# Side-chain preferences at a minibinder interface

The target is the cyclic diguanosine monophosphate-binding protein from Psychromonas.

Target sequence: MSERRKFSRISFSGHCYLSEKVDTQETQWNSELLDISLNGALIKRPDQWQDHDNKALQFNLKFENSDVELRIKSVVCHQEKTCLGIKFIALSLESISHIKRLVQLNLADESLLNREISQLINIDPE

Starting minibinder: GMIMKEFEINGKEYLIIVWRQDGEYQVLILEKKDGIYYIIFSLKTKDYEEFIEKIREFLKKLKNQ

Folding the sequences together gives this model.
Amino acid sequence: MSERRKFSRISFSGHCYLSEKVDTQETQWNSELLDISLNGALIKRPDQWQDHDNKALQFNLKFENSDVELRIKSVVCHQEKTCLGIKFIALSLESISHIKRLVQLNLADESLLNREISQLINIDPE
Amino acid sequence: GMIMKEFEINGKEYLIIVWRQDGEYQVLILEKKDGIYYIIFSLKTKDYEEFIEKIREFLKKLKNQ
Repeated sequence: MSERRKFSRISFSGHCYLSEKVDTQETQWNSELLDISLNGALIKRPDQWQDHDNKALQFNLKFENSDVELRIKSVVCHQEKTCLGIKFIALSLESISHIKRLVQLNLADESLLNREISQLINIDPE
Repeated sequence: GMIMKEFEINGKEYLIIVWRQDGEYQVLILEKKDGIYYIIFSLKTKDYEEFIEKIREFLKKLKNQ
């Protein structure tokens, strides 16, 4: 066994919960993280979750063996038999940084892309 | 790497994040309000020319608002 090194990705043992506040009442659903990206997450369907329309709720993620806890304004965009799809609405810079570090990115040489993006965000035709 | 750039249009602050994963180009454009970044655009595609054009179109919409 000499191998390897797997990509560092969030294990399926990452604990998370959803919280939703309606008026003065807050409901929480515990779950496990299945996958995560900068725009969203896939989580195990919580045992007590019943499908419903949601406007916005908090996705809370605490990693095992870490003091890091992320709180991300989100919506549930897919409600499936075994999982929920979470779409992020608003992120702090801290959340962006932590998710970036946790996501396995196989990044290509981006020198040309970097230049193109710089040109696109510059509105002055200089 | 991941490309991250801050920019401003019409007095509003934005962040664009671009990366490539699993052969797909991906972008987020976020608007910064009071230290919080709100996702206002995202796209994932294998087509480089579509990727660039869709970003250009969205940025033009921001400039024209």

All structures and binding changes described here come from a computational model's assessment of predicted interfaces, and none is measured.

## The binder's sheet and amino terminus

In the presence of p.Tyr37Gln, predicted binding appears enhanced over the starting design. On the binder's fourth strand, tyrosine pairs its backbone with target Leu91 and lies against Leu93 and Ile96. Glutamine gives up Ile96 but adds a hydrogen bond to the Leu93 backbone, which may outweigh the lost packing. This variant becomes the incumbent, the design that the next must beat.

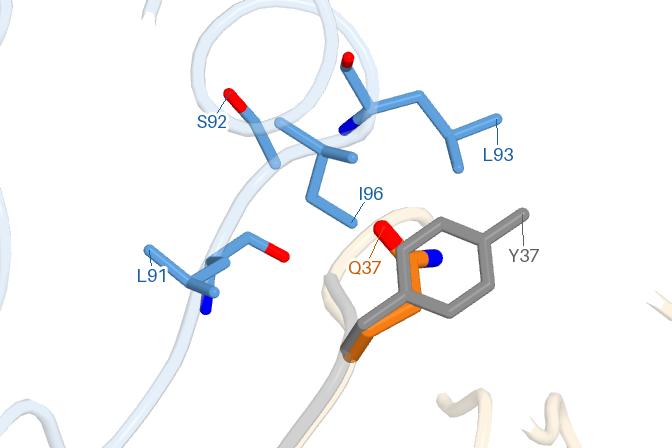
Binder edit p.Tyr37Gln beside target Leu91, Leu93 and Ile96, with the old side chain gray, the new one orange and target residues blue. Only one of the repeated predictions is pictured each time, with dashes for its possible hydrogen bonds; the description keeps to bonds found in a majority of the models.

The p.Ile3Val + p.Leu30Tyr + p.Gln37Tyr + p.Tyr48Arg variant is predicted to bind better and is kept. The restored Tyr37 and the third strand's Tyr30 both cover target Ile96. On the binder's helix, Arg48 trades packing on target Leu113 for a salt bridge to Glu116, while loop residue Val3 leaves target Leu107 and Leu113, keeps Asn114 and reaches Ile117. The gain belongs to the set, so it does not show that tyrosine beats glutamine at 37.

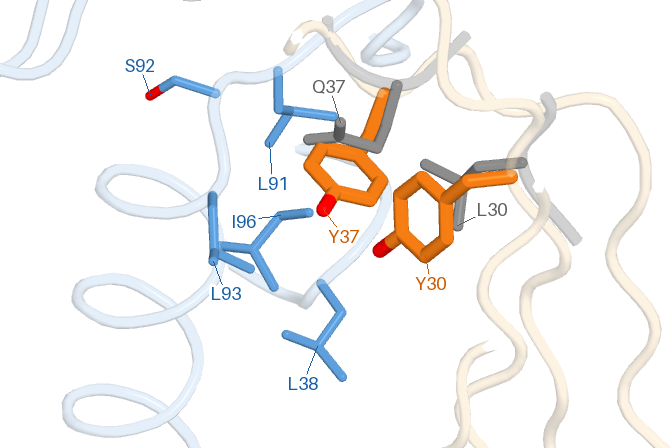
Binder edits p.Gln37Tyr and p.Leu30Tyr near target Leu91, Leu93 and Ile96.

With p.Lys5His + p.Ile16Leu + p.Gln21Glu + p.Ile36Leu, computed affinity increases, and all four edits carry forward. On the first strand, His5 keeps lysine's hydrogen bond to target Asn114, loses the one to Ser118 and extends its packing to Asn114 and Ile117. Binder Leu16 still meets target Ile117, Glu21 forms a salt bridge with target Arg5, and Leu36 spreads from target Ala90 to Lys73 and Ser92. Broader packing and the new charge pair may both contribute.

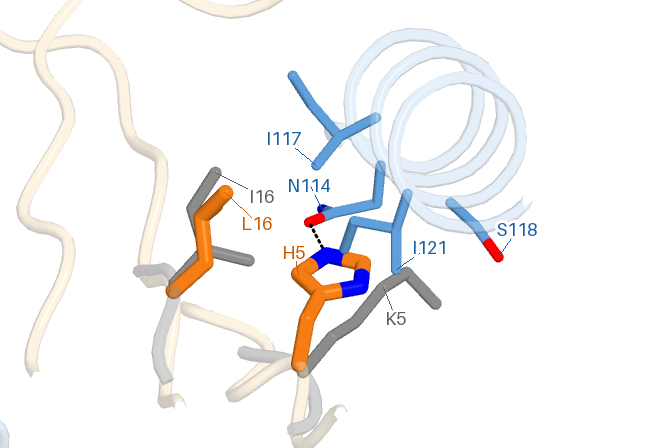
Binder edits p.Lys5His and p.Ile16Leu with target Asn114, Ile117, Ser118 and Ile121.

With p.Leu28Tyr in place, the modelled binder holds the target far less well. Both side chains project from the third strand onto target Leu38 and Asn39, but binder Ile39 now loses its backbone hydrogen bond to target Ile89. The larger ring may disturb this neighbouring strand pairing.

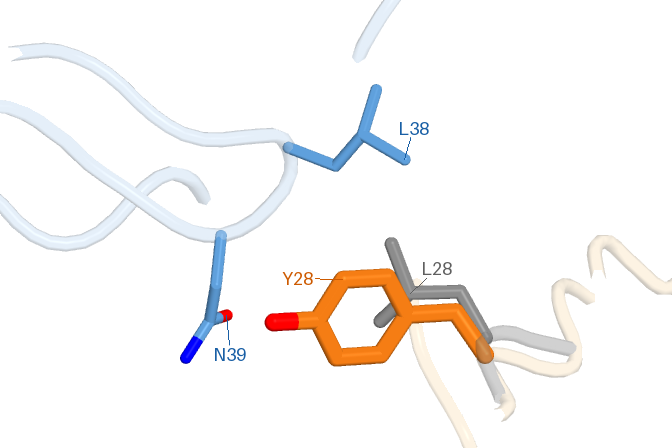
Binder edit p.Leu28Tyr against target Leu38 and Asn39.

Against the target, the p.His5Leu form is predicted to perform worse than the incumbent. Leucine preserves packing on target Ile117, Ser118 and Ile121 but cannot hydrogen-bond to Asn114. This partly polar face of the target helix seems to prefer a side chain that can do both.

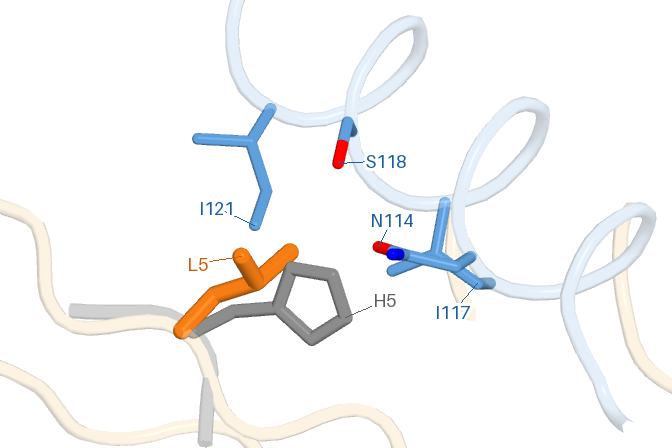
Binder edit p.His5Leu beside target Asn114, Ile117, Ser118 and Ile121.

## The strand pairing and its surroundings

The p.Leu16Phe + p.Ile39Glu variant also falls below the incumbent in predicted binding. Binder Phe16 adds target Ile121 to its Ile117 contact. Glu39 gains a hydrogen bond to target Asn39 and a salt bridge to Lys87, but surrenders isoleucine's packing on Phe88 and Leu91 and its backbone bond to Ile89. The polar gains probably fail to repay those losses, although the edits are not separated.

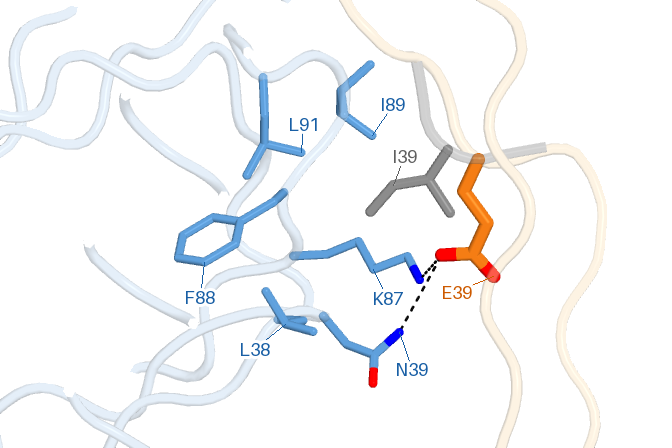
Binder edit p.Ile39Glu among target Asn39, Lys87, Phe88, Ile89 and Leu91.

In the presence of p.Ile39Leu, predicted binding appears greatly diminished. Leucine only grazes target Asn39 and Ile89, and both the packing and the backbone bond disappear. Since the residues are isomers, shape is the likely cause: isoleucine branches at its beta carbon, which favours an extended strand.

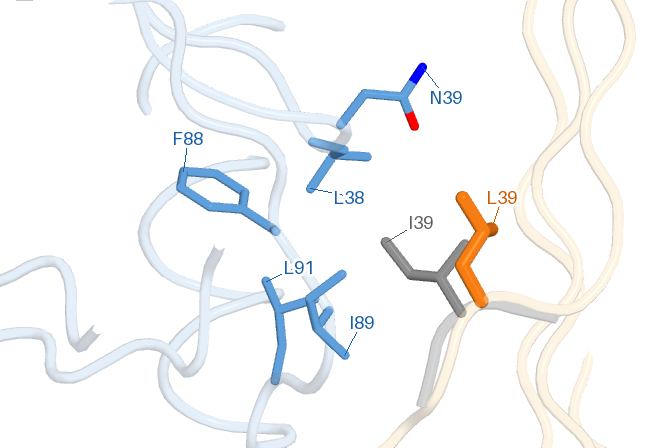
Binder edit p.Ile39Leu near target Asn39, Phe88, Ile89 and Leu91.

The p.Val3Ile variant is expected to bind far worse and is dropped. Valine touches target Asn114, whereas isoleucine also reaches Leu107 and Leu113. Meanwhile, binder Met2 loses its backbone hydrogen bond to target Lys100, and His5 loses packing on Asn114 and Ile117, despite gaining a bond to Ser118. The extra methyl group may displace the binder's amino terminus.

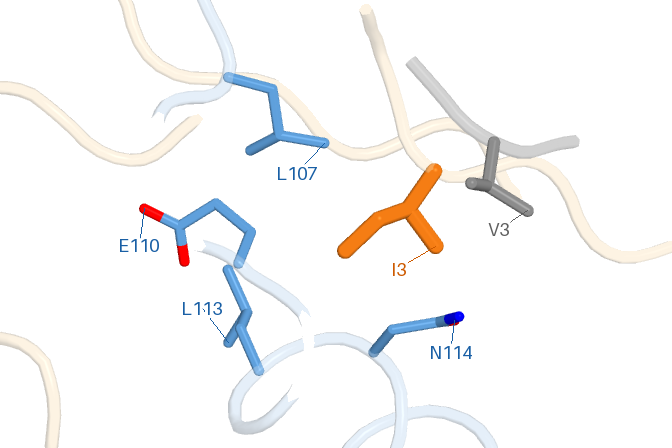
Binder edit p.Val3Ile with target Leu107, Leu113 and Asn114.

With p.Ile17Met + p.Leu28Met + p.Tyr38Ile + p.Ile39His, computed affinity decreases sharply. Binder Met17 gains packing on target Leu38 and Ile96, but Met28 leaves target Leu38 and Ile38 scarcely reaches target Ala90, where tyrosine rested. Binder His39 keeps the backbone bond to target Ile89 without isoleucine's packing, suggesting that pairing alone is insufficient, though any of these edits could contribute.

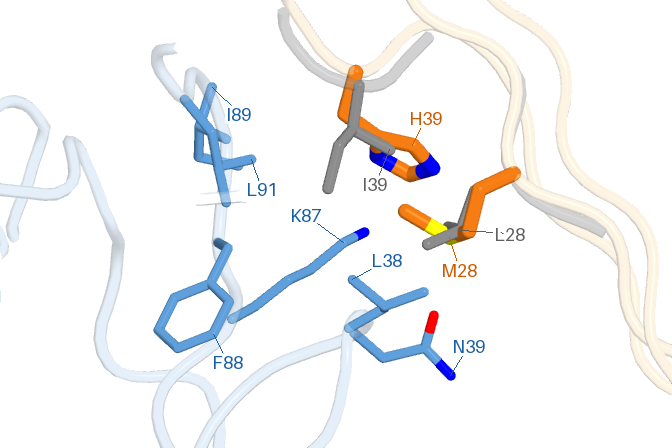
Binder edits p.Ile39His and p.Leu28Met near target Leu38, Asn39, Phe88 and Ile89.

With p.Leu28Arg in place, the model points to much weaker binding. Arginine keeps both of leucine's contacts and adds a hydrogen bond to target Asn39, yet binder Ile39 loses that same residue and His5 loses its bond to target Asn114. Like tyrosine, arginine may be too large to fit without shifting its neighbours.

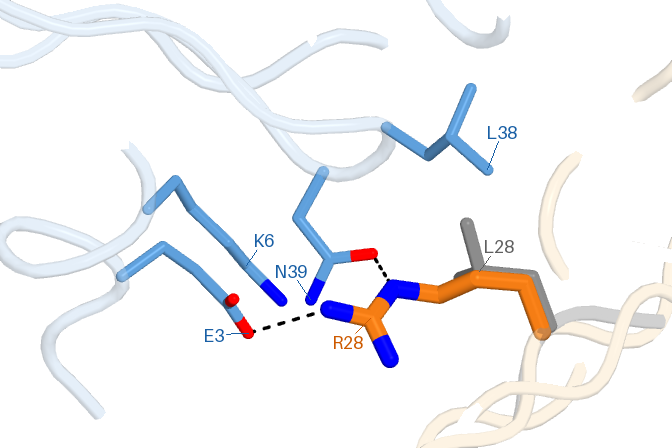
Binder edit p.Leu28Arg beside target Leu38 and Asn39.

## The target helix and the flanking patches

Against the target, the p.Tyr25Glu + p.Leu28Arg + p.Tyr38Phe + p.Arg56Tyr form is predicted to perform far worse than the incumbent. The original binder residues touch target Leu113, the Leu38 and Asn39 pair, Ala90 and Leu120, respectively. No reliable bound arrangement emerges, so the new contacts are unknown. Arg28, already costly alone, is one likely contributor.

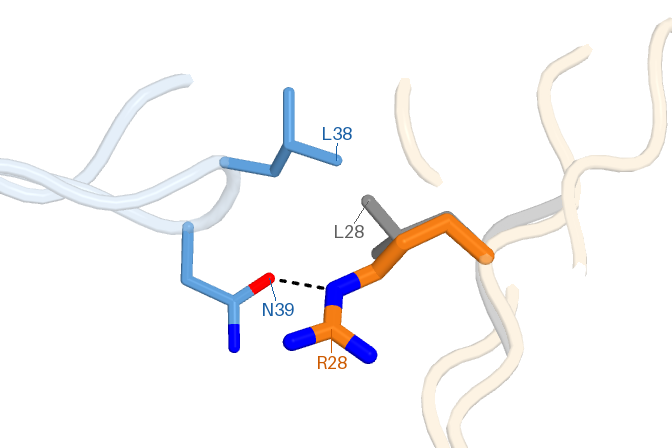
Binder edit p.Leu28Arg with target Leu38 and Asn39.

The p.Phe7Tyr + p.Tyr30Phe + p.Leu36Asn + p.Ile52Leu variant trails the incumbent by a wide margin in the prediction. Binder positions 7 and 30 retain target Ile121 and Ile96, respectively, and helical position 52 retains Glu116 and Leu120. The clearest change is at binder Asn36, which largely abandons leucine's packing on target Lys73, Ala90 and Ser92. A small polar residue may cover this surface poorly, but its effect is not isolated.

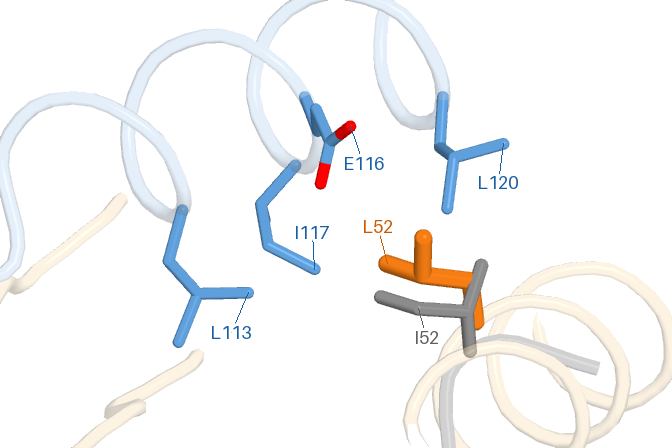
Binder edit p.Ile52Leu near target Glu116 and Leu120.

In the presence of p.Leu16Val + p.Leu28Glu + p.Phe51Leu + p.Leu59Gly, modelled binding appears severely diminished. Binder Val16 adds target Ile121, Glu28 adds a hydrogen bond to target Asn39, and position 51 loses a marginal contact with target Leu113. Gly59 removes the binder's packing on target Leu120 and Ile121 and may also loosen its helix. That loss and the charge at 28 are both plausible causes.

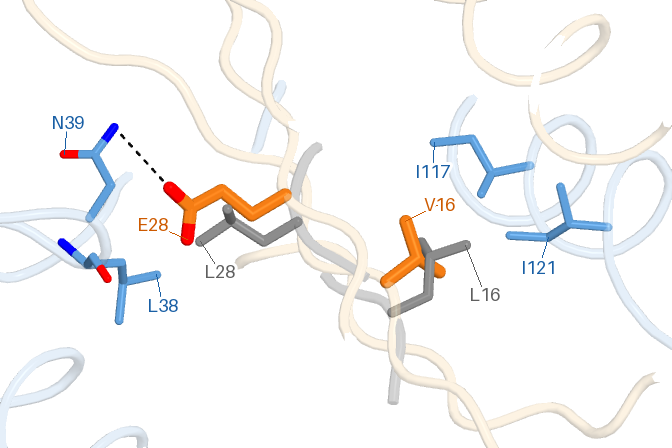
Binder edits p.Leu28Glu and p.Leu16Val with target Leu38, Asn39, Ile117 and Ile121.

The p.Arg48Met + p.Ile52Phe variant is predicted to bind worse and is set aside. Binder Phe52 extends its packing to target Leu113 and Ile117, but Met48 makes no lasting contact, and the salt bridge to Glu116 is gone. The extra hydrophobic contact apparently does not replace the charge pair, or the ring itself fits poorly.

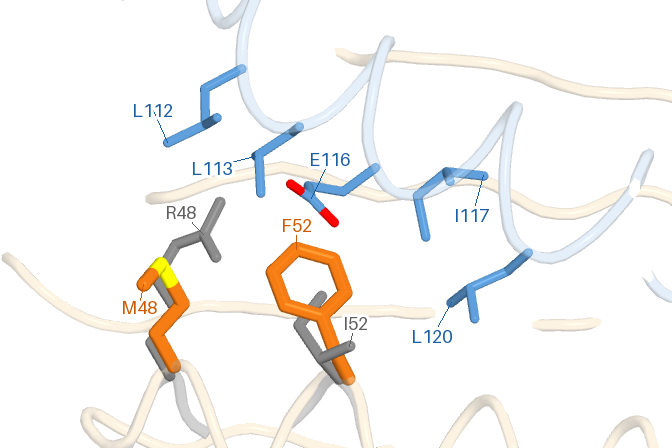
Binder edits p.Ile52Phe and p.Arg48Met along target Leu113, Glu116, Ile117 and Leu120.

With p.Glu6Phe + p.Ile52Leu, computed affinity increases, and this variant becomes the incumbent. Binder Glu6 has no stable partner, whereas Phe6 lies on target Leu93, and binder Met4 and Leu15 now reach Ile96. Leu52 keeps target Leu120 but releases Glu116. Better coverage of the hydrophobic patch is a reasonable explanation, although leucine's preference for helices could also help.

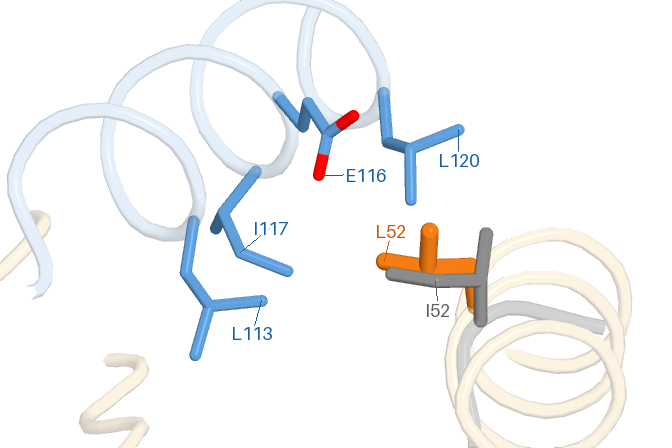
Binder edit p.Ile52Leu beside target Glu116 and Leu120.

With p.Phe6Leu + p.Leu28Tyr + p.Gly35Leu + p.Arg56Val in place, the binder is expected to bind far worse. Leu6 no longer reaches target Leu93, loop residue Leu35 only brushes the target, and Val56 keeps arginine's contact with Leu120. Tyr28 still meets target Leu38 and Asn39, but binder Ile39 again loses its backbone bond to Ile89, echoing the single Tyr28 edit.

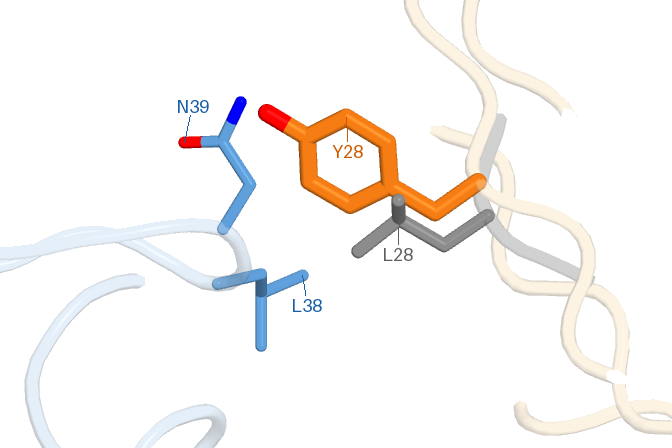
Binder edit p.Leu28Tyr next to target Leu38 and Asn39.

## The assembled interface

The best design is the p.Glu6Phe + p.Ile52Leu variant, with its inherited edits. It has a confidently modelled interface and is predicted to bind far better than the starting design.

Final sequence: GMVMHFFEINGKEYLLIVWREDGEYQVLIYEKKDGLYYIIFSLKTKDREEFLEKIREFLKKLKNQ

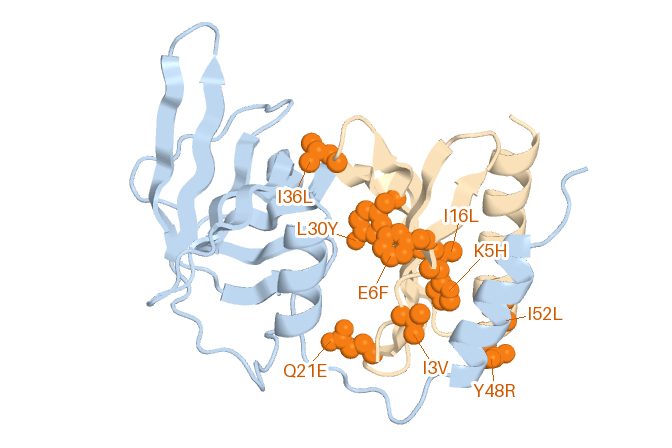
The final complex, with the target pale blue, the binder pale orange and side chains that differ from the start shown as orange spheres.

The predictions favour a binder whose fourth strand pairs with target Ile89 and Leu91, with beta-branched isoleucine at binder position 39 and leucine at 28 against target Leu38 and Asn39. Along the target helix from Leu113 to Ile121, they favour compact valine at binder position 3, a residue that both packs and hydrogen-bonds at 5, and hydrophobic contacts from positions 7, 16, 52, 55 and 59.

Support is less direct, coming from combined edits, for aromatic residues at binder positions 6 and 30 over target Leu93 and Ile96, for leucine at 36, and for salt bridges from binder Arg48 to target Glu116 and binder Glu21 to target Arg5. Binder position 37 accommodates tyrosine or glutamine. The predictions disfavour bulk or charge at 28, replacing Ile39 even with leucine, enlarging Val3, and gaining a local contact at the expense of strand pairing.